Biochemist: The target is a bacterial protein-glutamate methylesterase, with this sequence: MKKNPLKTLPKKSGFINTKPIYKALVIGVSAGGLKALTALIPALPKDFPLAIIIVQHRKHETDDYLVPYLNDLSEMSVTAATIGAPLVAGFVYIAPSGYHLLVERDCTFSLSIDTRVNYSIPSIDVLFDSAAICYQEQLIGLILTGANHDGSLGLKNINLYRGLSLVQQPATAEYAAMPLAAIEASQIDHIIPLNDIANFLTTLVMSR

The starting design is a 71-residue minibinder: MSPEREITVEDDGRTFTAYYRRDEDGLVRVRAYRRLPGEPEPELLFNIRTKIADAEALARSIIRALRVLYA

A model of the two together, with the target as the first chain:
């Protein structure tokens, strides 16, 4: 939507709209996630300048497939999020099942064994809330296909900390409930068809 | 446009089959099925059309994922 690269930027004062230099992308996804992630992550270039962090709701017994699956298909490096590891641009970090994944103030990972949030562990809201505090306006949050409402409040909080909110266009989602819940809960900056998300992100963060 | 290709894997009495091809616009389509023992028709589990450099690698990766997800 910014067709004039001279600078339509997010507003902070009456003079200048500048877009922030983004550092991280957090993604929440549930039912239908295999298809959505297959369309998105392999389409990102090797030199994509963000760290990407994904909560995919999944059963405990399927922990070991998603990382190698996406890593084998992708130019970016896909790995499990581990305690204390720094977030590095060009990497995709997958939250393990059974724990809440948090981004700490020093931008390292921590895991929490706690009660379910929104009937989920890991919870998308837990990741999004902690990442919003760390990255503020340098954060992009993205909600994809899913059958519940986890992530809606977290994406709202990303907006409150001046980050960018994206939602998969519900008509392109295998399960529209999660995208629709996010759209209902707050004003979303961009609603994007699934197959257009990778190009949108690449243009947004790599142009200029 | 490539002709459609097929990969079949047998797993614990079940058959997983992926059909894949590269379309004229360069995108790869994969349709993947599971056939249960005794069932006359396979079930479509996955259908995707996406940009990927290696069509066979995508199809094989999908079968590996589906064997876990639909075990």
């Amino acid at each position: 939507m910014k067709k004039n690269p001279l600078k339509t930027l997010p507003k902070k004062s009456g003079f200048i709209n500048t877009k922030p230099i983004y550092k991280a992308l957090v993604i929440g996804v549930s039912a239908g996630g295999l298809k959505a992630l297959t369309a998105l992550i392999p389409a990102l270039p090797k030199d994509f300048p963000l760290a990407i962090i994904i909560v995919q709701h999944r059963k405990h017994e399927t922990d070991d497939y998603l990382v190698p699956y996406l890593n084998d298909l992708s130019e970016m490096s896909v790995t499990a999020a581990t305690i204390g590891a720094p977030l590095v641009a060009g990497f995709v970090y997958i939250a393990p099942s059974g724990y809440h994944l948090l981004v700490e103030r020093d931008c390292t990972f921590s895991l929490s064994i706690d009660t379910r949030v929104n009937y989920s562990i890991p919870s998308i809201d837990v990741l999004f809330d902690s990442a919003a505090i760390c990255y503020q306006e340098q954060l992009i949050g993205l909600i994809l296909t899913g059958a519940n409402h986890d992530g809606s409040l977290g994406l709202k909080n990303i907006n409150l900390y001046r980050g960018l909110s994206l939602v998969q266009q519900p008509a392109t989602a295998e399960y529209a409930a999660m995208p629709l819940a996010a759209i209902e809960a707050s004003q979303i900056d961009h609603i994007i068809p699934l197959n257009d998300i990778a190009n949108f992100l690449t243009t947004l963060v790599m142009s200029r | 446009m490539s002709p459609e290709r097929e990969i079949t894997v047998e797993d614990d009495g079940r058959t997983f089959t992926a059909y894949y091809r590269r379309d004229e616009d360069g995108l790869v389509r994969v349709r993947a099925y599971r056939r249960l023992p005794g069932e006359p028709e396979p079930e479509l589990l996955f259908n995707i059309r996406t940009k990927i450099a290696d069509a066979e690698a995508l199809a094989r990766s999908i079968i590996r994922a589906l064997r876990v997800l639909y075990a």

Where does it sit?

Structural biologist: On a helical surface. The binder's fourth strand lies against target L34, K35 and T38, and its helix against target Y65, Y69, D72 and L73. All structures and binding changes here are computed predictions, not measurements.

Biochemist: The start is our first reference. Binder A57 just grazes target L73. Does the A57Y mutant bind less or more avidly?

Structural biologist: Less avidly, by prediction. No reliable pose emerges, so contacts cannot tell us why.

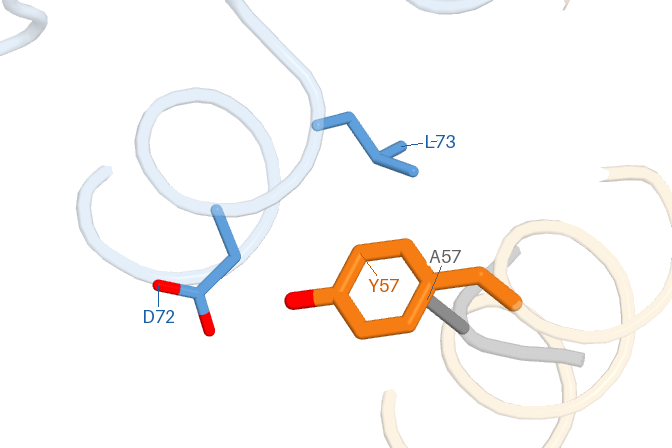
Binder A57Y near target D72 and L73, with the old side chain gray, the new one orange and target residues blue. The close-ups each come from a single predicted structure, whose polar contacts are dashed; the text follows the consensus of the predictions, so the two can differ.

Biochemist: Binder L58 rests against target L73. How does L58K affect the favourability of binding?

Structural biologist: It is predicted to fall sharply, with no dependable pose. A charge probably suits this nonpolar contact poorly.

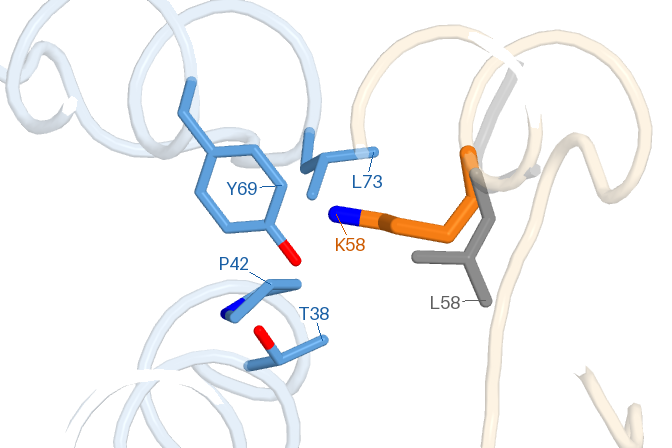
L58K laid onto the earlier pose, with target T38, P42, Y69 and L73.

Biochemist: Binder F46 touches target L34 and K35, and binder I48 touches target K35 and T38. Would binding be better or worse after F46Y and I48A together?

Structural biologist: Far worse, the prediction says, and the placement is uncertain. The added hydroxyl or the shortened side chain could spoil packing, but I cannot separate them.

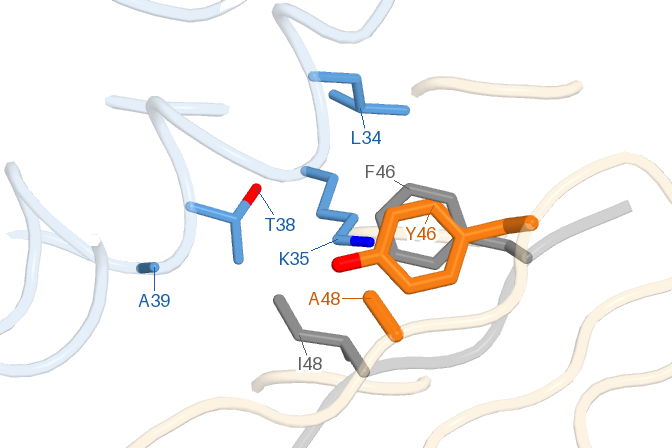
F46Y and I48A with target L34, K35, T38 and A39.

Biochemist: Suppose F46L alone were introduced at that contact with target L34 and K35. What would happen?

Structural biologist: Predicted binding would weaken greatly, leaving no convincing pose. Leucine is still hydrophobic, so the ring's broad, flat shape probably matters.

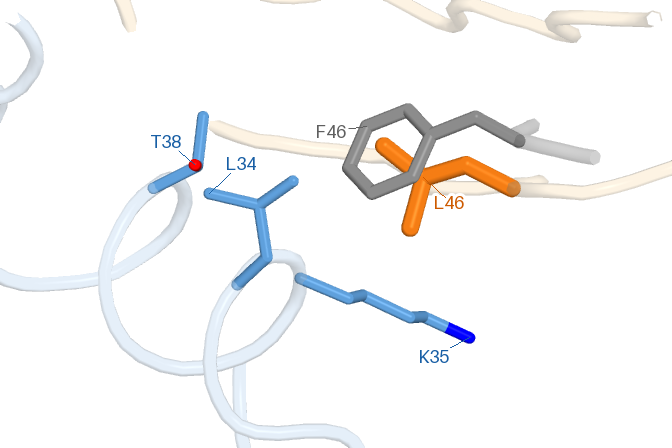
F46L beside target L34, K35 and T38.

Biochemist: Take I48Q, at the contact with target K35 and T38, plus L58W, at target L73. Is that mutant worse than the reference?

Structural biologist: Yes, it is predicted to be much worse, and cannot be placed reliably. Glutamine's polarity, tryptophan's bulk or both may be responsible.

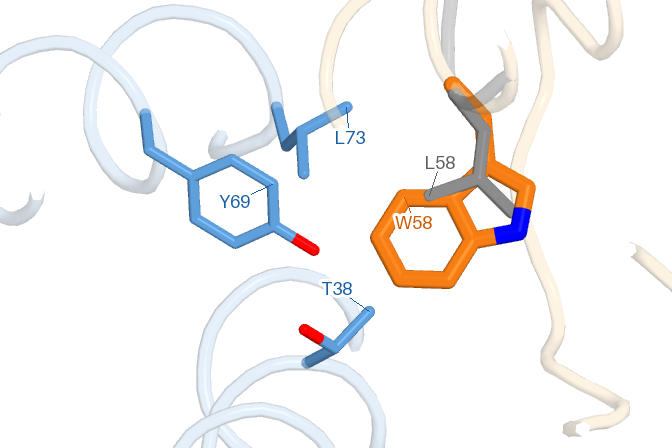
L58W laid onto the earlier pose, with target T38, Y69 and L73.

Biochemist: Back to binder A57, which scarcely reaches target L73. Does A57K bind less or more avidly?

Structural biologist: Far more avidly, as modelled, and it becomes the reference. The lysine lies against target D72 and hydrogen-bonds to its backbone. A flexible chain with a donor at its tip may fit where alanine falls short and tyrosine is too rigid.

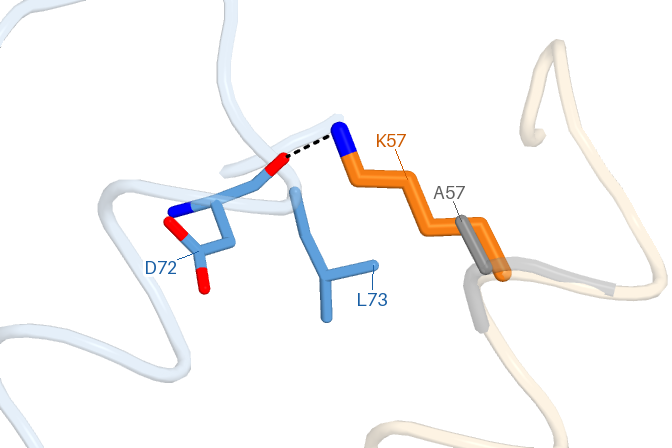
A57K beside target D72 and L73.

Biochemist: Binder N47 makes a backbone hydrogen bond to target K35. What does N47E do to the favourability of binding?

Structural biologist: It goes up in the prediction, so E47 joins the reference. The backbone bond is unchanged and does not explain the gain.

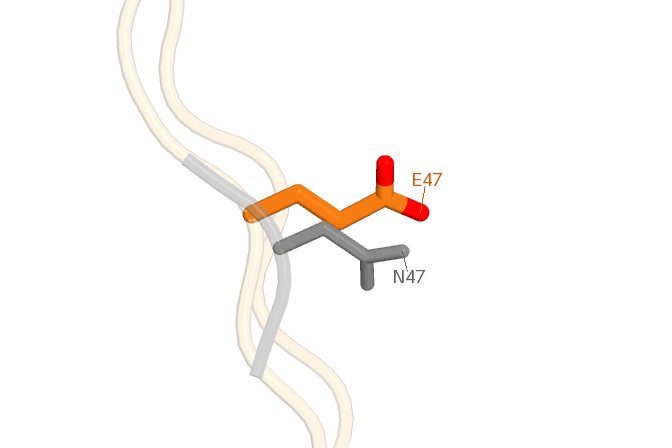
N47E, with no target residue close enough to draw.

Biochemist: Binder A65 nestles against target Y65 and Y69. Better or worse after A65S?

Structural biologist: Much worse, by prediction, with no trustworthy pose. Burying a hydroxyl against those rings may cost it its water without supplying a new partner.

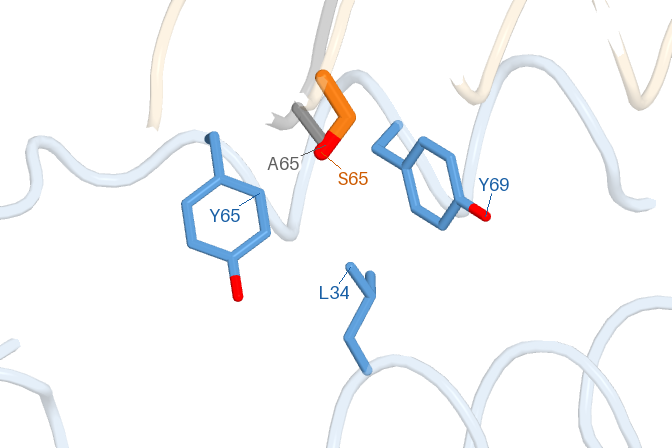
Binder A65S with target L34, Y65 and Y69.

Biochemist: Suppose we introduce L58F, where leucine meets target L73. What happens to binding?

Structural biologist: It is expected to weaken greatly, although phenylalanine keeps that contact and adds target T38. Taken with the lysine result, this suggests that leucine's shape matters as well as its nonpolar character.

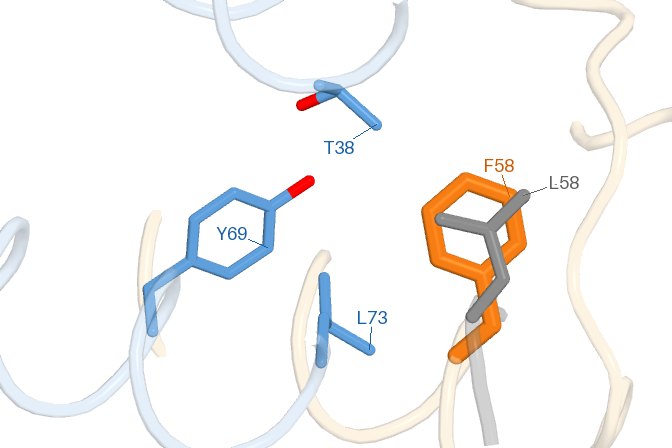
L58F with target T38, Y69 and L73.

Biochemist: Binder E47 holds the backbone bond to target K35. Is E47D worse than the reference?

Structural biologist: Yes, predicted binding is worse. That bond survives, but binder R64 loses its salt bridge to target D72. The charge is the same, so side-chain length may matter, perhaps indirectly.

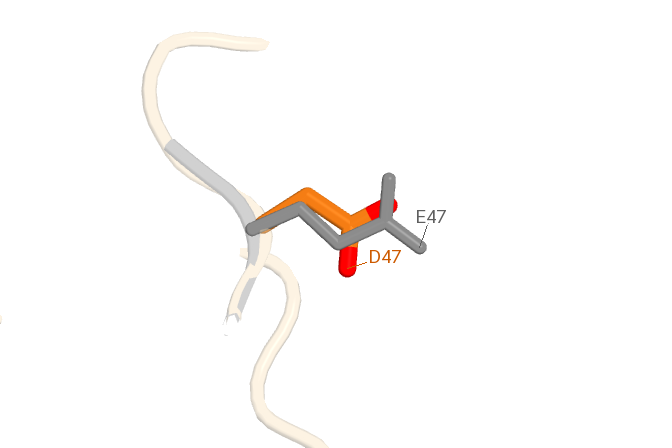
E47D, with no target residue near enough to show.

Biochemist: Return to binder A65, against target Y65 and Y69. Does A65Y bind less or more avidly?

Structural biologist: Less avidly, as computed. The new ring touches target L34, Y65, L66 and Y69. Binder R49 gains a backbone hydrogen bond to target N195 and binder T50 meets target A39, but binder L69 leaves target Y65. The ring may offer nonpolar packing that serine cannot, while disturbing its neighbours.

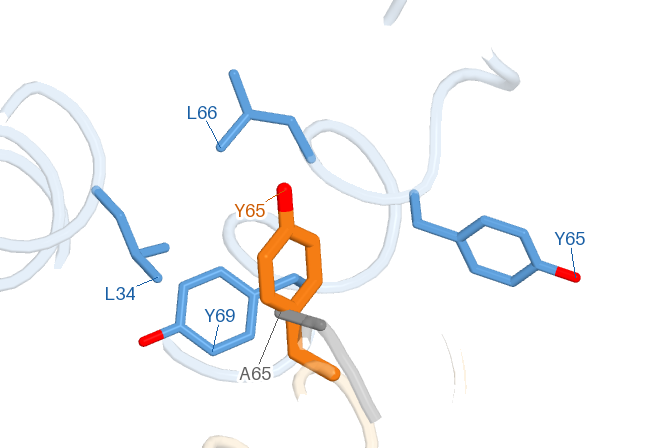
Binder A65Y among target L34, Y65, L66 and Y69.

Biochemist: Binder K51, in a loop, has no steady target contact, while binder R64 forms that salt bridge to target D72. How do K51F and R64W together affect favourability?

Structural biologist: It is predicted to rise, and both enter the reference. Binder W64 lies against target Y65, P68 and Y69, while binder F51 only brushes target N195. The R49 and T50 contacts just described appear here too, and binder I62 loses touch with target Y69. Tryptophan's broad face may outweigh the lost salt bridge, but neither substitution is tested alone.

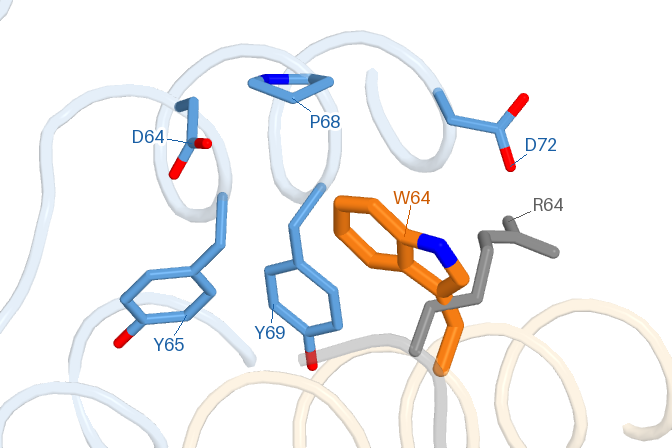
Binder R64W with target D64, Y65, P68, Y69 and D72.

Biochemist: Binder I48 sits against target K35 and T38. Suppose I48Y were introduced?

Structural biologist: Modelled binding would drop steeply. Tyrosine touches target K35, A39, L194 and N195, hydrogen-bonding to the last. However, it gives up target T38, and binder T50 loses target A39. A compact nonpolar side chain seems to fit better.

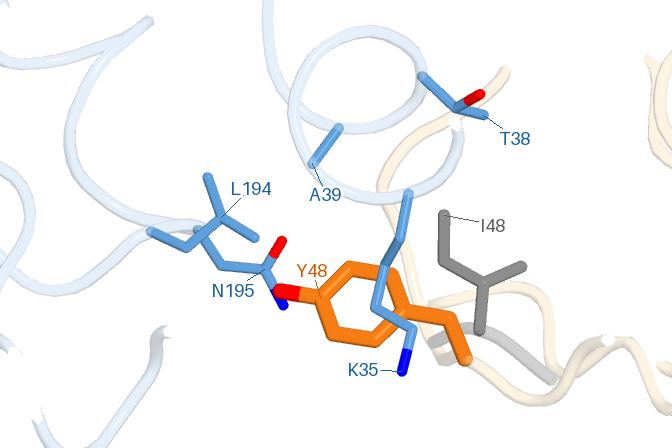
I48Y with target K35, T38, A39, L194 and N195.

Biochemist: On the same strand, binder T50 rests on target A39. Is T50R worse than the reference?

Structural biologist: Yes, far worse in the prediction. Arginine hydrogen-bonds to the backbone of target T38 and touches target L73, and the pose shifts. Binder F46, I62 and V68 gain contacts, but binder E47 and R49 lose their backbone bonds, and binder I48 leaves target K35. Accommodating the long side chain probably pulls the strand out of place.

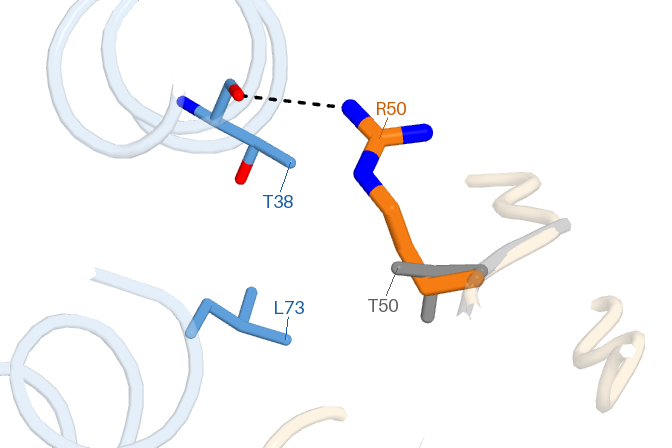
T50R with target T38 and L73, the old binder laid onto the new pose.

Biochemist: Binder E47 bonds to target K35, and binder K57 lies against target D72, bonding to its backbone. Better or worse after E47D with K57R?

Structural biologist: Worse, by prediction. Both hydrogen bonds persist, and arginine adds a salt bridge to target D72. E47D was unfavourable alone and may account for the loss, so arginine's own effect is unclear.

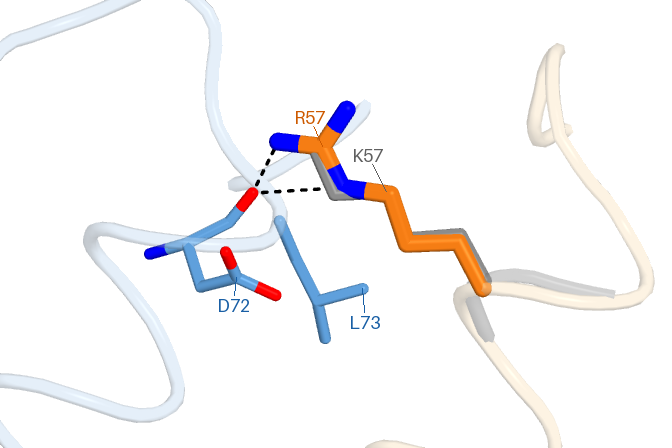
K57R beside target D72 and L73.

Biochemist: Which design is best overall?

Structural biologist: The one carrying N47E, K51F, A57K and R64W. It is predicted to bind far better than the start, with a confidently modelled interface: MSPEREITVEDDGRTFTAYYRRDEDGLVRVRAYRRLPGEPEPELLFEIRTFIADAEKLARSIIWALRVLYA

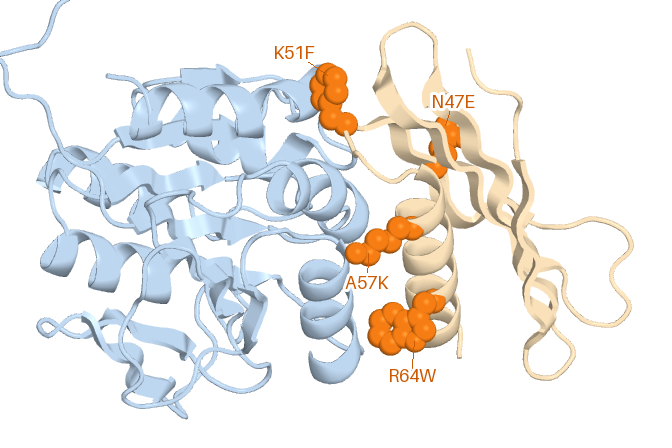
The final complex, with the target pale blue, the binder pale orange and side chains that differ from the start as orange spheres.

Biochemist: What does this target want from a binder?

Structural biologist: On the binder's strand, the predictions favour phenylalanine at 46 and isoleucine at 48 to cover target L34, K35 and T38, glutamate at 47, and compact threonine at 50 against target A39. Backbone bonds from binder positions 47 and 49 hold that strand to target K35 and N195.

On the binder's helix, they favour lysine at 57 reaching target D72, leucine at 58 on target L73, and alanine at 65 against the target's tyrosines, flanked by binder S61, V68 and L69. Tryptophan at 64 is favoured in company with phenylalanine at 51.

They argue against polar substitutions at the snug nonpolar contacts, losing the ring at 46, shortening E47, tyrosine at 57, and extra bulk at 48, 50, 58 or 65, even when it brings new contacts.